# Side-chain requirements for a minibinder against a Planctomycetota globin

The starting design was a helical minibinder of 76 residues, modelled with its first and third helices lying against a globin from a Planctomycetota bacterium. All structures and binding effects described here were computed, and none was measured.

Target sequence: MTQTDAPSLWERFGGDPVFAPLLADFYARVAASPIRPLFPEDFAETLQKQFAFQSEFWGGPARYSPWRGHPRLRARHLPFTIGMPEATAWLACMEAAVAASAMSEAMRPMFLERMRAIAMAMINQPVGDPPRDT

Starting design: SIEETINRLFVLQMRYYKAGSEEERRAAGREFLRVYAEFVAELRRRGLPEKLTEFQRASFQILTNFAKGLRKALSQ

Backbone model:
């Protein structure tokens, strides 16, 4: 009946209808970018994994659990090292996808600032290989 | 600042999700819980829970829910 007092960040960013096309557009941009080699040849699973991750990460439906427990998925990106040029290119793709998305103008800066903070922290002090599909 | 701490907590959550080994996963989880506990204590000391923005409150709720699950997971 009545919703909670505050919607999740997932809902505030626009939920499934915004994120699904946003992430598809993001990976299309990645495919045309200098960071293409950091990603698998087929983006289908990568897109599913990123969508599930973003959902759970922002307080939406808990969809990422299947990937968290799968050792091979976590190990897929171990050979790659990410530096400032790669993080910058990744962020450029994300910024462009957000700008083209249905995400509201008010929410775009908040989303992007958080994504920037995460990307920069992964360069400086990775606990292991930085994740490519976040 | 509140924003810096929230960002740090999200970074630690990311490291937990993407850890390449169980050792790294547990270390990220323990650090998350340490920083989270300090954050909660600071908010209480300063009387700030009622002064969080709606965005900050939604962020805090996500981090609180993650902390609850994490305590359970790390106690195993």
């Amino acid at each position: 009946m009545t919703q909670t007092d505050a919607p999740s960040l997932w809902e505030r960013f626009g939920g499934d209808p915004v994120f699904a096309p946003l992430l598809a557009d993001f990976y299309a941009r990645v495919a045309a970018s200098p960071i293409r080699p950091l990603f698998p040849e087929d983006f289908a699973e990568t897109l599913q994994k990123q969508f599930a991750f973003q959902s759970e990460f922002w307080g939406g439906p808990a969809r990422y659990s299947p990937w968290r427990g799968h050792p091979r998925l976590r190990a897929r990106h171990l050979p790659f090292t990410i530096g400032m040029p790669e993080a910058t290119a990744w962020l450029a793709c994300m910024e462009a996808a957000v700008a083209a998305s249905a995400m509201s103008e008010a929410m775009r800066p908040m989303f992007l600032e958080r994504m920037r903070a995460i990307a920069m922290a992964m360069i400086n002090q990775p606990v292991g290989d930085p994740p490519r599909d976040t | 600042s509140i924003e810096e701490t929230i960002n740090r907590l999200f970074v630690l959550q990311m490291r937990y999700y993407k850890a390449g080994s169980e050792e790294e996963r547990r270390a990220a989880g323990r650090e998350f819980l340490r920083v989270y506990a300090e954050f909660v204590a600071e908010l209480r000391r300063r009387g700030l829970p009622e002064k969080l923005t709606e965005f900050q409150r939604a962020s805090f709720q996500i981090l609180t829910n993650f902390a609850k699950g994490l305590r359970k997971a790390l106690s195993q």

On helix 1, binder residues F10, V11, M14 and Y17 covered a largely nonpolar target surface that included F53, F57, I118 and M122, while binder E3 and N7 made polar contacts with target R114. On helix 3, binder F55, A58 and I62 gathered around target L9, and binder E54 formed a salt bridge with target R12. Each round altered the baseline, meaning the best design up to that point, and was judged against it.

## 1. F55S

Serine replaced binder F55, whose ring lay against target L9, F13, M110 and R114. The variant ranked about level with the baseline and was not adopted. S55 touched only target M110, and binder Y17 gained packing against target E56. Since so much side chain could be removed without a net penalty, the ring probably contributed less than its contacts suggested.

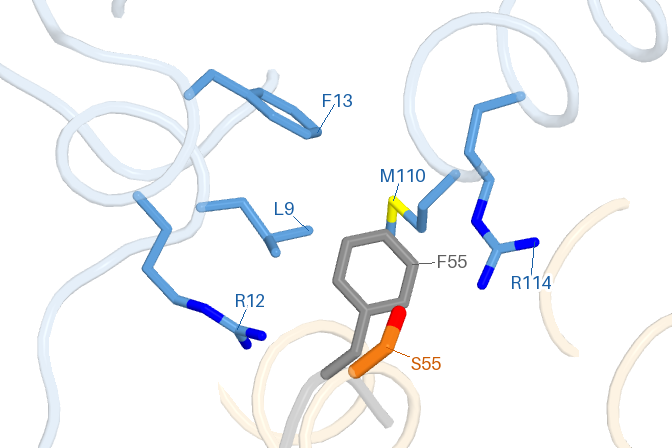
F55S beside target L9, R12, F13, M110 and R114, with the old side chain in gray, the new one in orange and target residues in blue. Each close-up shows one of several predicted models, with close polar atoms joined by dashes; the description keeps to bonds found in a majority of the models.

## 2. R8E and Q13M

Two changes fell on helix 1, where binder R8 had no persistent contact with the target and binder Q13 rested on target F57. Predicted affinity was much higher, and both changes entered the baseline.

Binder E8 likewise found no steady partner, M13 remained on target F57, and binder Y17 added packing against target E56. Methionine may suit an aromatic neighbour better than a polar amide does, although the charge reversal could also have helped, and neither change was tested alone.

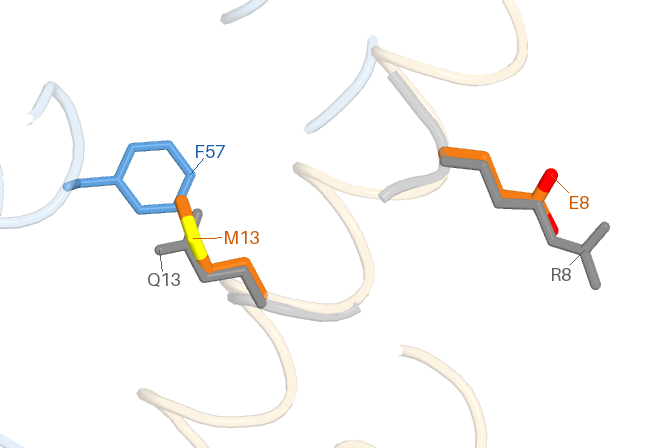
The Q13M and R8E changes, shown with target F57.

## 3. F55Y

This round added a hydroxyl to binder F55, still seated among target L9, F13, M110 and R114. The predicted effect was strongly negative, so phenylalanine stayed. No reliable binding arrangement emerged, leaving no new contacts to interpret. The longer, polar-tipped ring may have been hard to accommodate in this mostly nonpolar site.

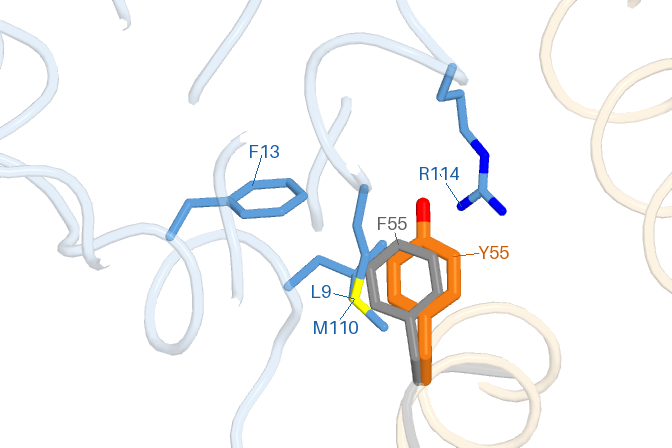
F55Y laid onto the earlier design's pose, with target L9, F13, M110 and R114.

## 4. F66L

Binder F66, a helix 3 residue without a regular target partner, became leucine. The variant was far inferior by the score and was discarded. Its placement on the globin was uncertain, and the interface contacts did not explain the loss.

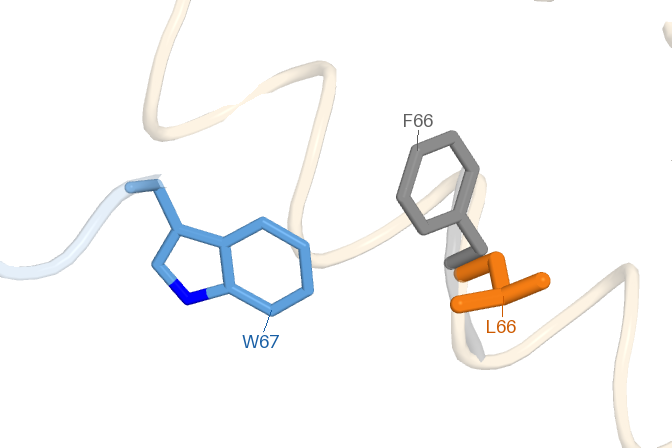
F66L superimposed on the earlier pose, near target W67.

## 5. Y17H

Histidine took the place of binder Y17, which touched target F53, F57 and Y64 and both contacted and hydrogen-bonded to target E56. The result was expected to be a much weaker binder, and the baseline stood. The complex could not be modelled with confidence. A smaller, more polar ring probably could not cover the aromatic patch while also reaching the carboxylate.

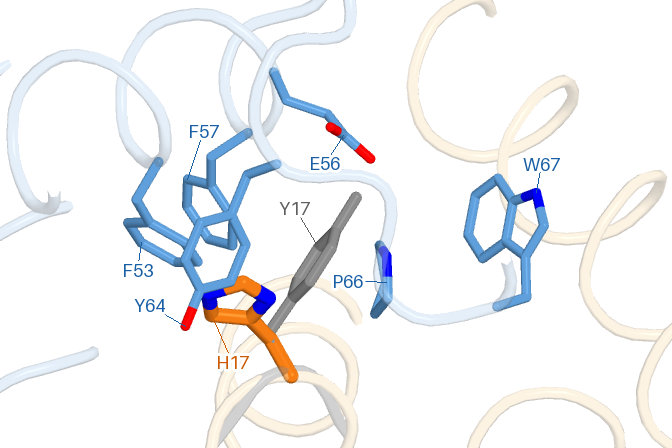
Y17H overlaid on the earlier pose, with target residues including F53, E56, F57 and Y64.

## 6. E3I

Near the start of helix 1, binder E3, the salt-bridge partner of target R114, was changed to isoleucine. This design ranked far lower and was set aside. It had no dependable docked position. Isoleucine cannot pair with arginine's charge, so the missing salt bridge was a plausible cause, though an effect on the helix itself was also possible.

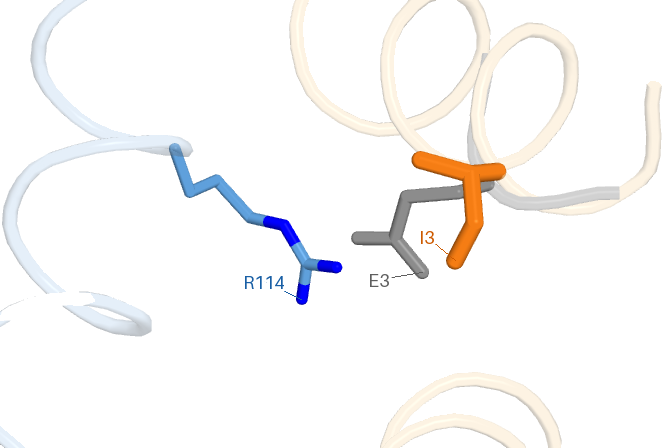
E3I placed on the earlier pose, beside target R114.

## 7. F66Y

Tyrosine was substituted for binder F66, which made no sustained target contact. Predicted affinity was much lower, and the change was dropped. The binding geometry was again unresolved. With both leucine and tyrosine faring poorly, this phenylalanine may have supported the binder's own fold, but the contacts offered no evidence for that.

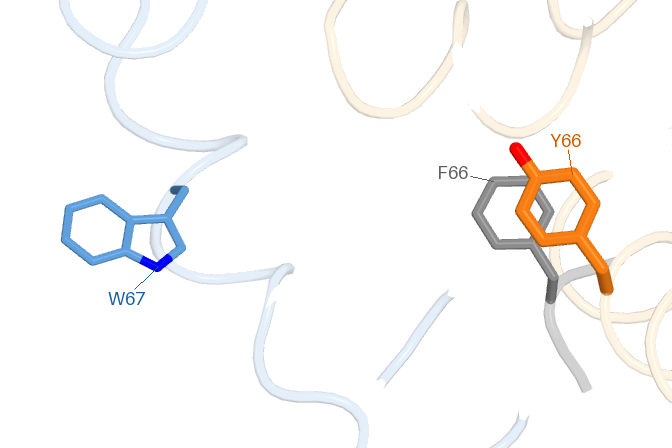
The F66Y change, shown with target W67.

## 8. F10Y and E22K

Binder F10, which lay against target F57, W58 and R114, became tyrosine, while binder E22, on helix 2 and without a stable target contact, became lysine. Together they had a large negative predicted effect, and neither was kept. No trustworthy complex was obtained. Burying a hydroxyl at position 10 may have been costly, but the charge reversal could not be excluded as a cause.

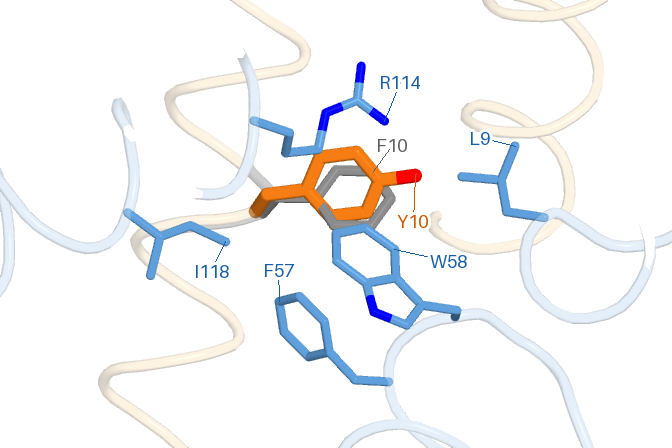
F10Y laid onto the earlier pose, among target L9, F57, W58, R114 and I118.

## 9. M14E and R15I

Glutamate replaced binder M14, which touched target F53, F57, I118 and M122. Isoleucine replaced binder R15, which contacted target M122 and hydrogen-bonded to the backbone of target A121. The pair ranked lower and was not carried forward.

Binder E14 retained target F53, F57 and I118 but lost M122, while binder I15 kept its contact with target M122 and lacked the hydrogen bond. A charge in nonpolar surroundings, the lost bond, or both could account for the decline.

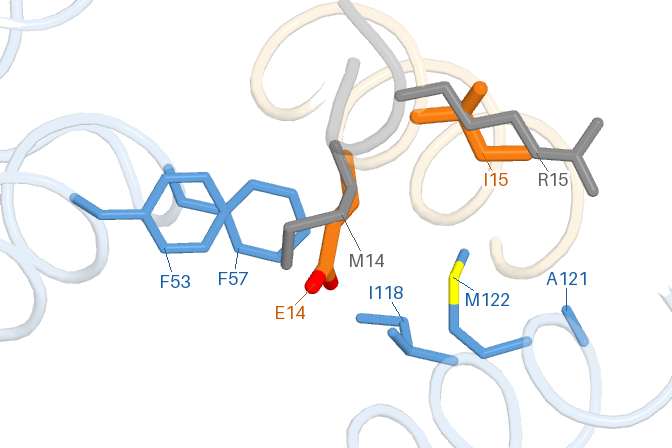
M14E and R15I with target F53, F57, I118, A121 and M122.

## 10. F55W

Binder F55, in contact with target L9, F13, M110 and R114, was enlarged to tryptophan. By the score, the variant was markedly inferior, leaving the baseline unchanged. It could not be placed reliably on the target. Alongside the tyrosine and serine results, this suggested a site that tolerated a smaller side chain more readily than a larger one.

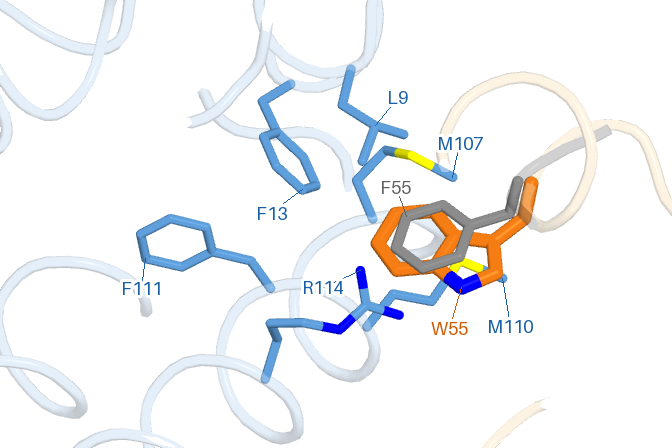
F55W among target L9, F13, M107, M110, F111 and R114.

## 11. Y17W and E54K

Tryptophan replaced binder Y17, which lay against target F53, E56, F57 and Y64 and hydrogen-bonded to E56. Lysine replaced binder E54, the salt-bridge partner of target R12. A much weaker binder was predicted, and both changes were rejected. The mode of binding was left uncertain. Tryptophan cannot reproduce tyrosine's hydrogen-bond geometry, and lysine would face a like charge, so either could have been responsible.

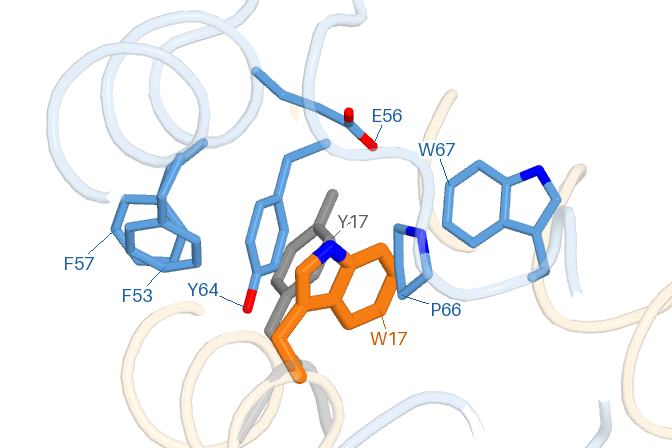
Y17W superimposed on the earlier pose, with target residues including F53, E56, F57 and Y64.

## 12. F10I

Isoleucine was introduced at binder F10, whose ring met target F57, W58 and R114. The design ranked far below the baseline, which was retained. The prediction settled on no convincing complex. A short, branched side chain probably could not reproduce the broad face that phenylalanine offered to the aromatic rings and arginine.

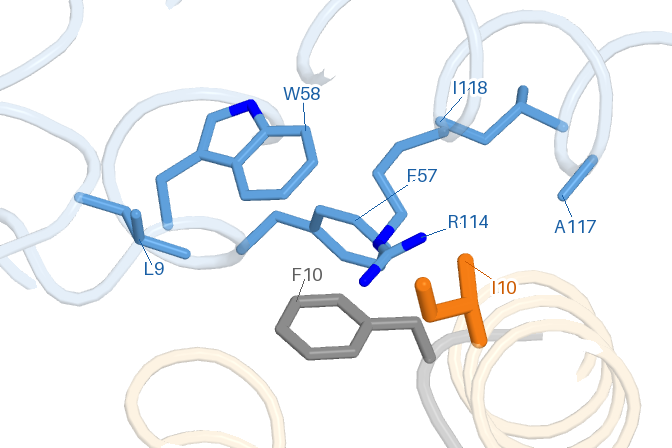
F10I with target L9, F57, W58, R114, A117 and I118.

## 13. R46K and F55L

Binder R46, on helix 2 with no lasting target contact, became lysine, and binder F55, against target L9, F13, M110 and R114, became leucine. The predicted effect was positive, making this variant the baseline.

Binder K46 also lacked a steady partner, while L55 touched target M107 and M110. A compact aliphatic group may fit these flexible methionines more comfortably than a ring, consistent with the poor results for larger residues here. A contribution from R46K nevertheless remained possible.

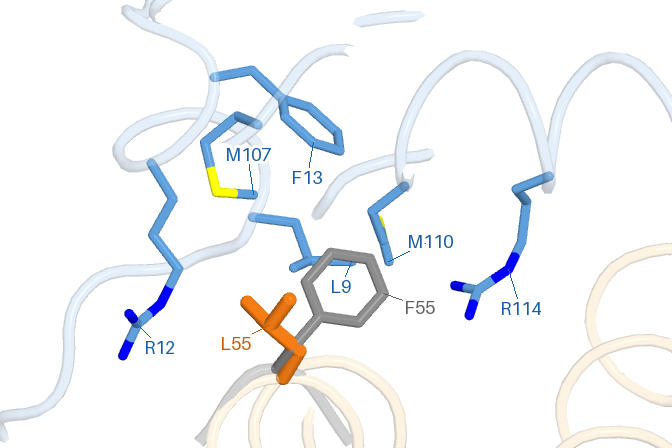
F55L beside target L9, R12, F13, M107, M110 and R114.

## 14. M14F

Phenylalanine replaced binder M14, which in this baseline touched target F53, F57 and I118. The variant was superior by the score and became the baseline. F14 kept those partners and also reached target M122 and T134. The binder shifted on the globin, and its V11 gained contact with target A117. The larger, rigid ring probably filled this hydrophobic patch more completely.

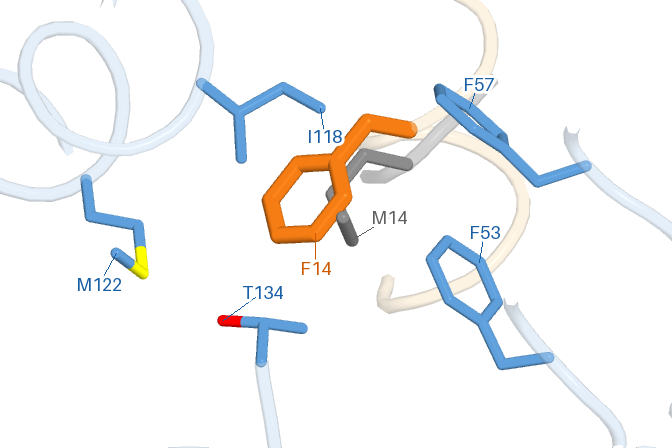
M14F with target F53, F57, I118, M122 and T134.

## 15. F14S

Binder F14, spanning target F53, F57, I118, M122 and T134, was changed to serine. Predicted affinity fell sharply, so phenylalanine was kept. S14 reached only target F57 and I118. The same substitution had made little difference at binder position 55, which suggested that nonpolar bulk mattered much more at position 14.

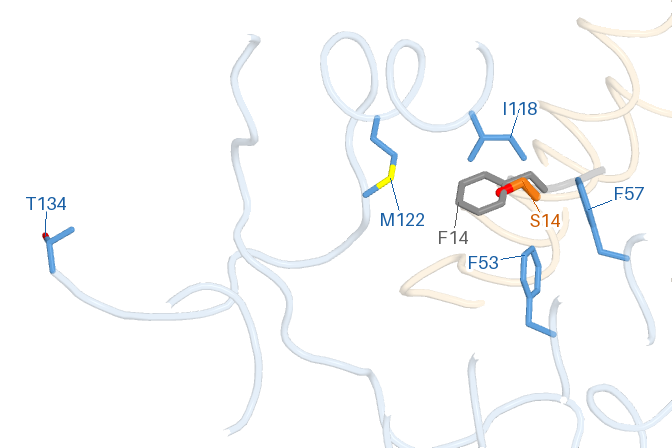
F14S beside target F53, F57, I118, M122 and T134.

## 16. F14Y and E54W

Tyrosine replaced binder F14, which contacted target F53, F57, I118, M122 and T134. Tryptophan replaced binder E54, which lay against target R12 and formed a salt bridge with it. The combination ranked much lower and was not adopted. It yielded no well-defined complex. A buried hydroxyl or the loss of the charge pair might explain this, but their effects could not be separated.

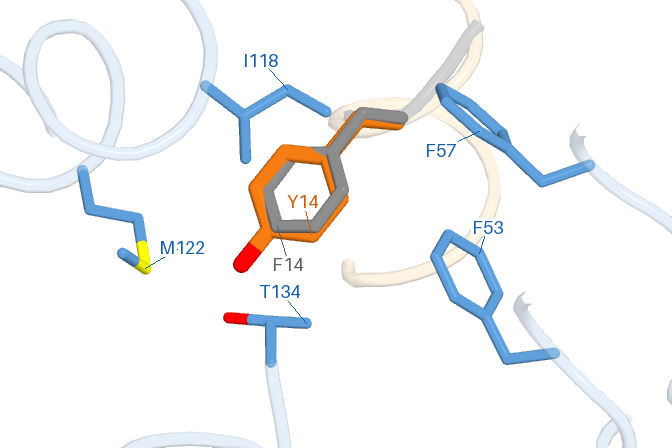
F14Y overlaid on the earlier pose, with target F53, F57, I118, M122 and T134.

## The final design and the target's preferences

The best design came from round 14 and carried R8E, Q13M, M14F, R46K and F55L. It ranked far higher than the starting design, and its interface was predicted with confidence.

Final design: SIEETINELFVLMFRYYKAGSEEERRAAGREFLRVYAEFVAELRRKGLPEKLTELQRASFQILTNFAKGLRKALSQ

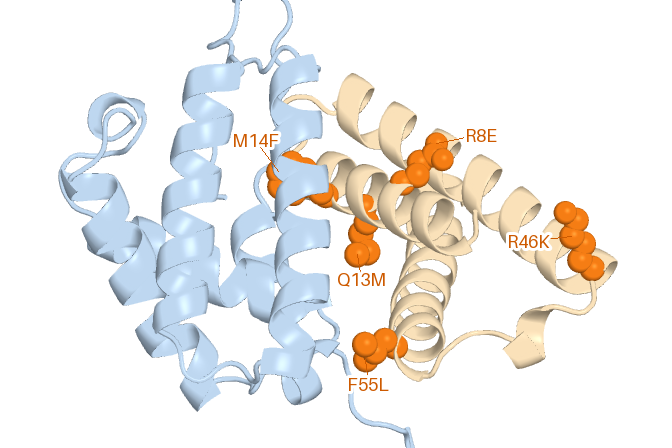
The whole final complex, with the target in pale blue, the binder in pale orange and side chains that differ from the start as orange spheres.

The predictions favored an aromatic face on binder helix 1: phenylalanine at position 10 against target F57 and W58, phenylalanine at 14 against target F53, F57, I118 and M122, and tyrosine at 17, hydrogen-bonded to target E56. Methionine at binder position 13 and leucine at 55 extended the nonpolar surface, although each arrived with a second change. Around this core, the favored designs kept glutamates at binder positions 3 and 54, opposite target R114 and R12, with only position 3 tested alone.

The predictions argued against a small polar residue at binder position 14, isoleucine at 3 or 10, histidine at 17 and rings larger than phenylalanine at 55. Paired changes also cast doubt on a charge at 14 and on ring hydroxyls at 10 and 14. Binder F66 was best left in place, a reminder that a residue without steady target contacts may still be costly to change.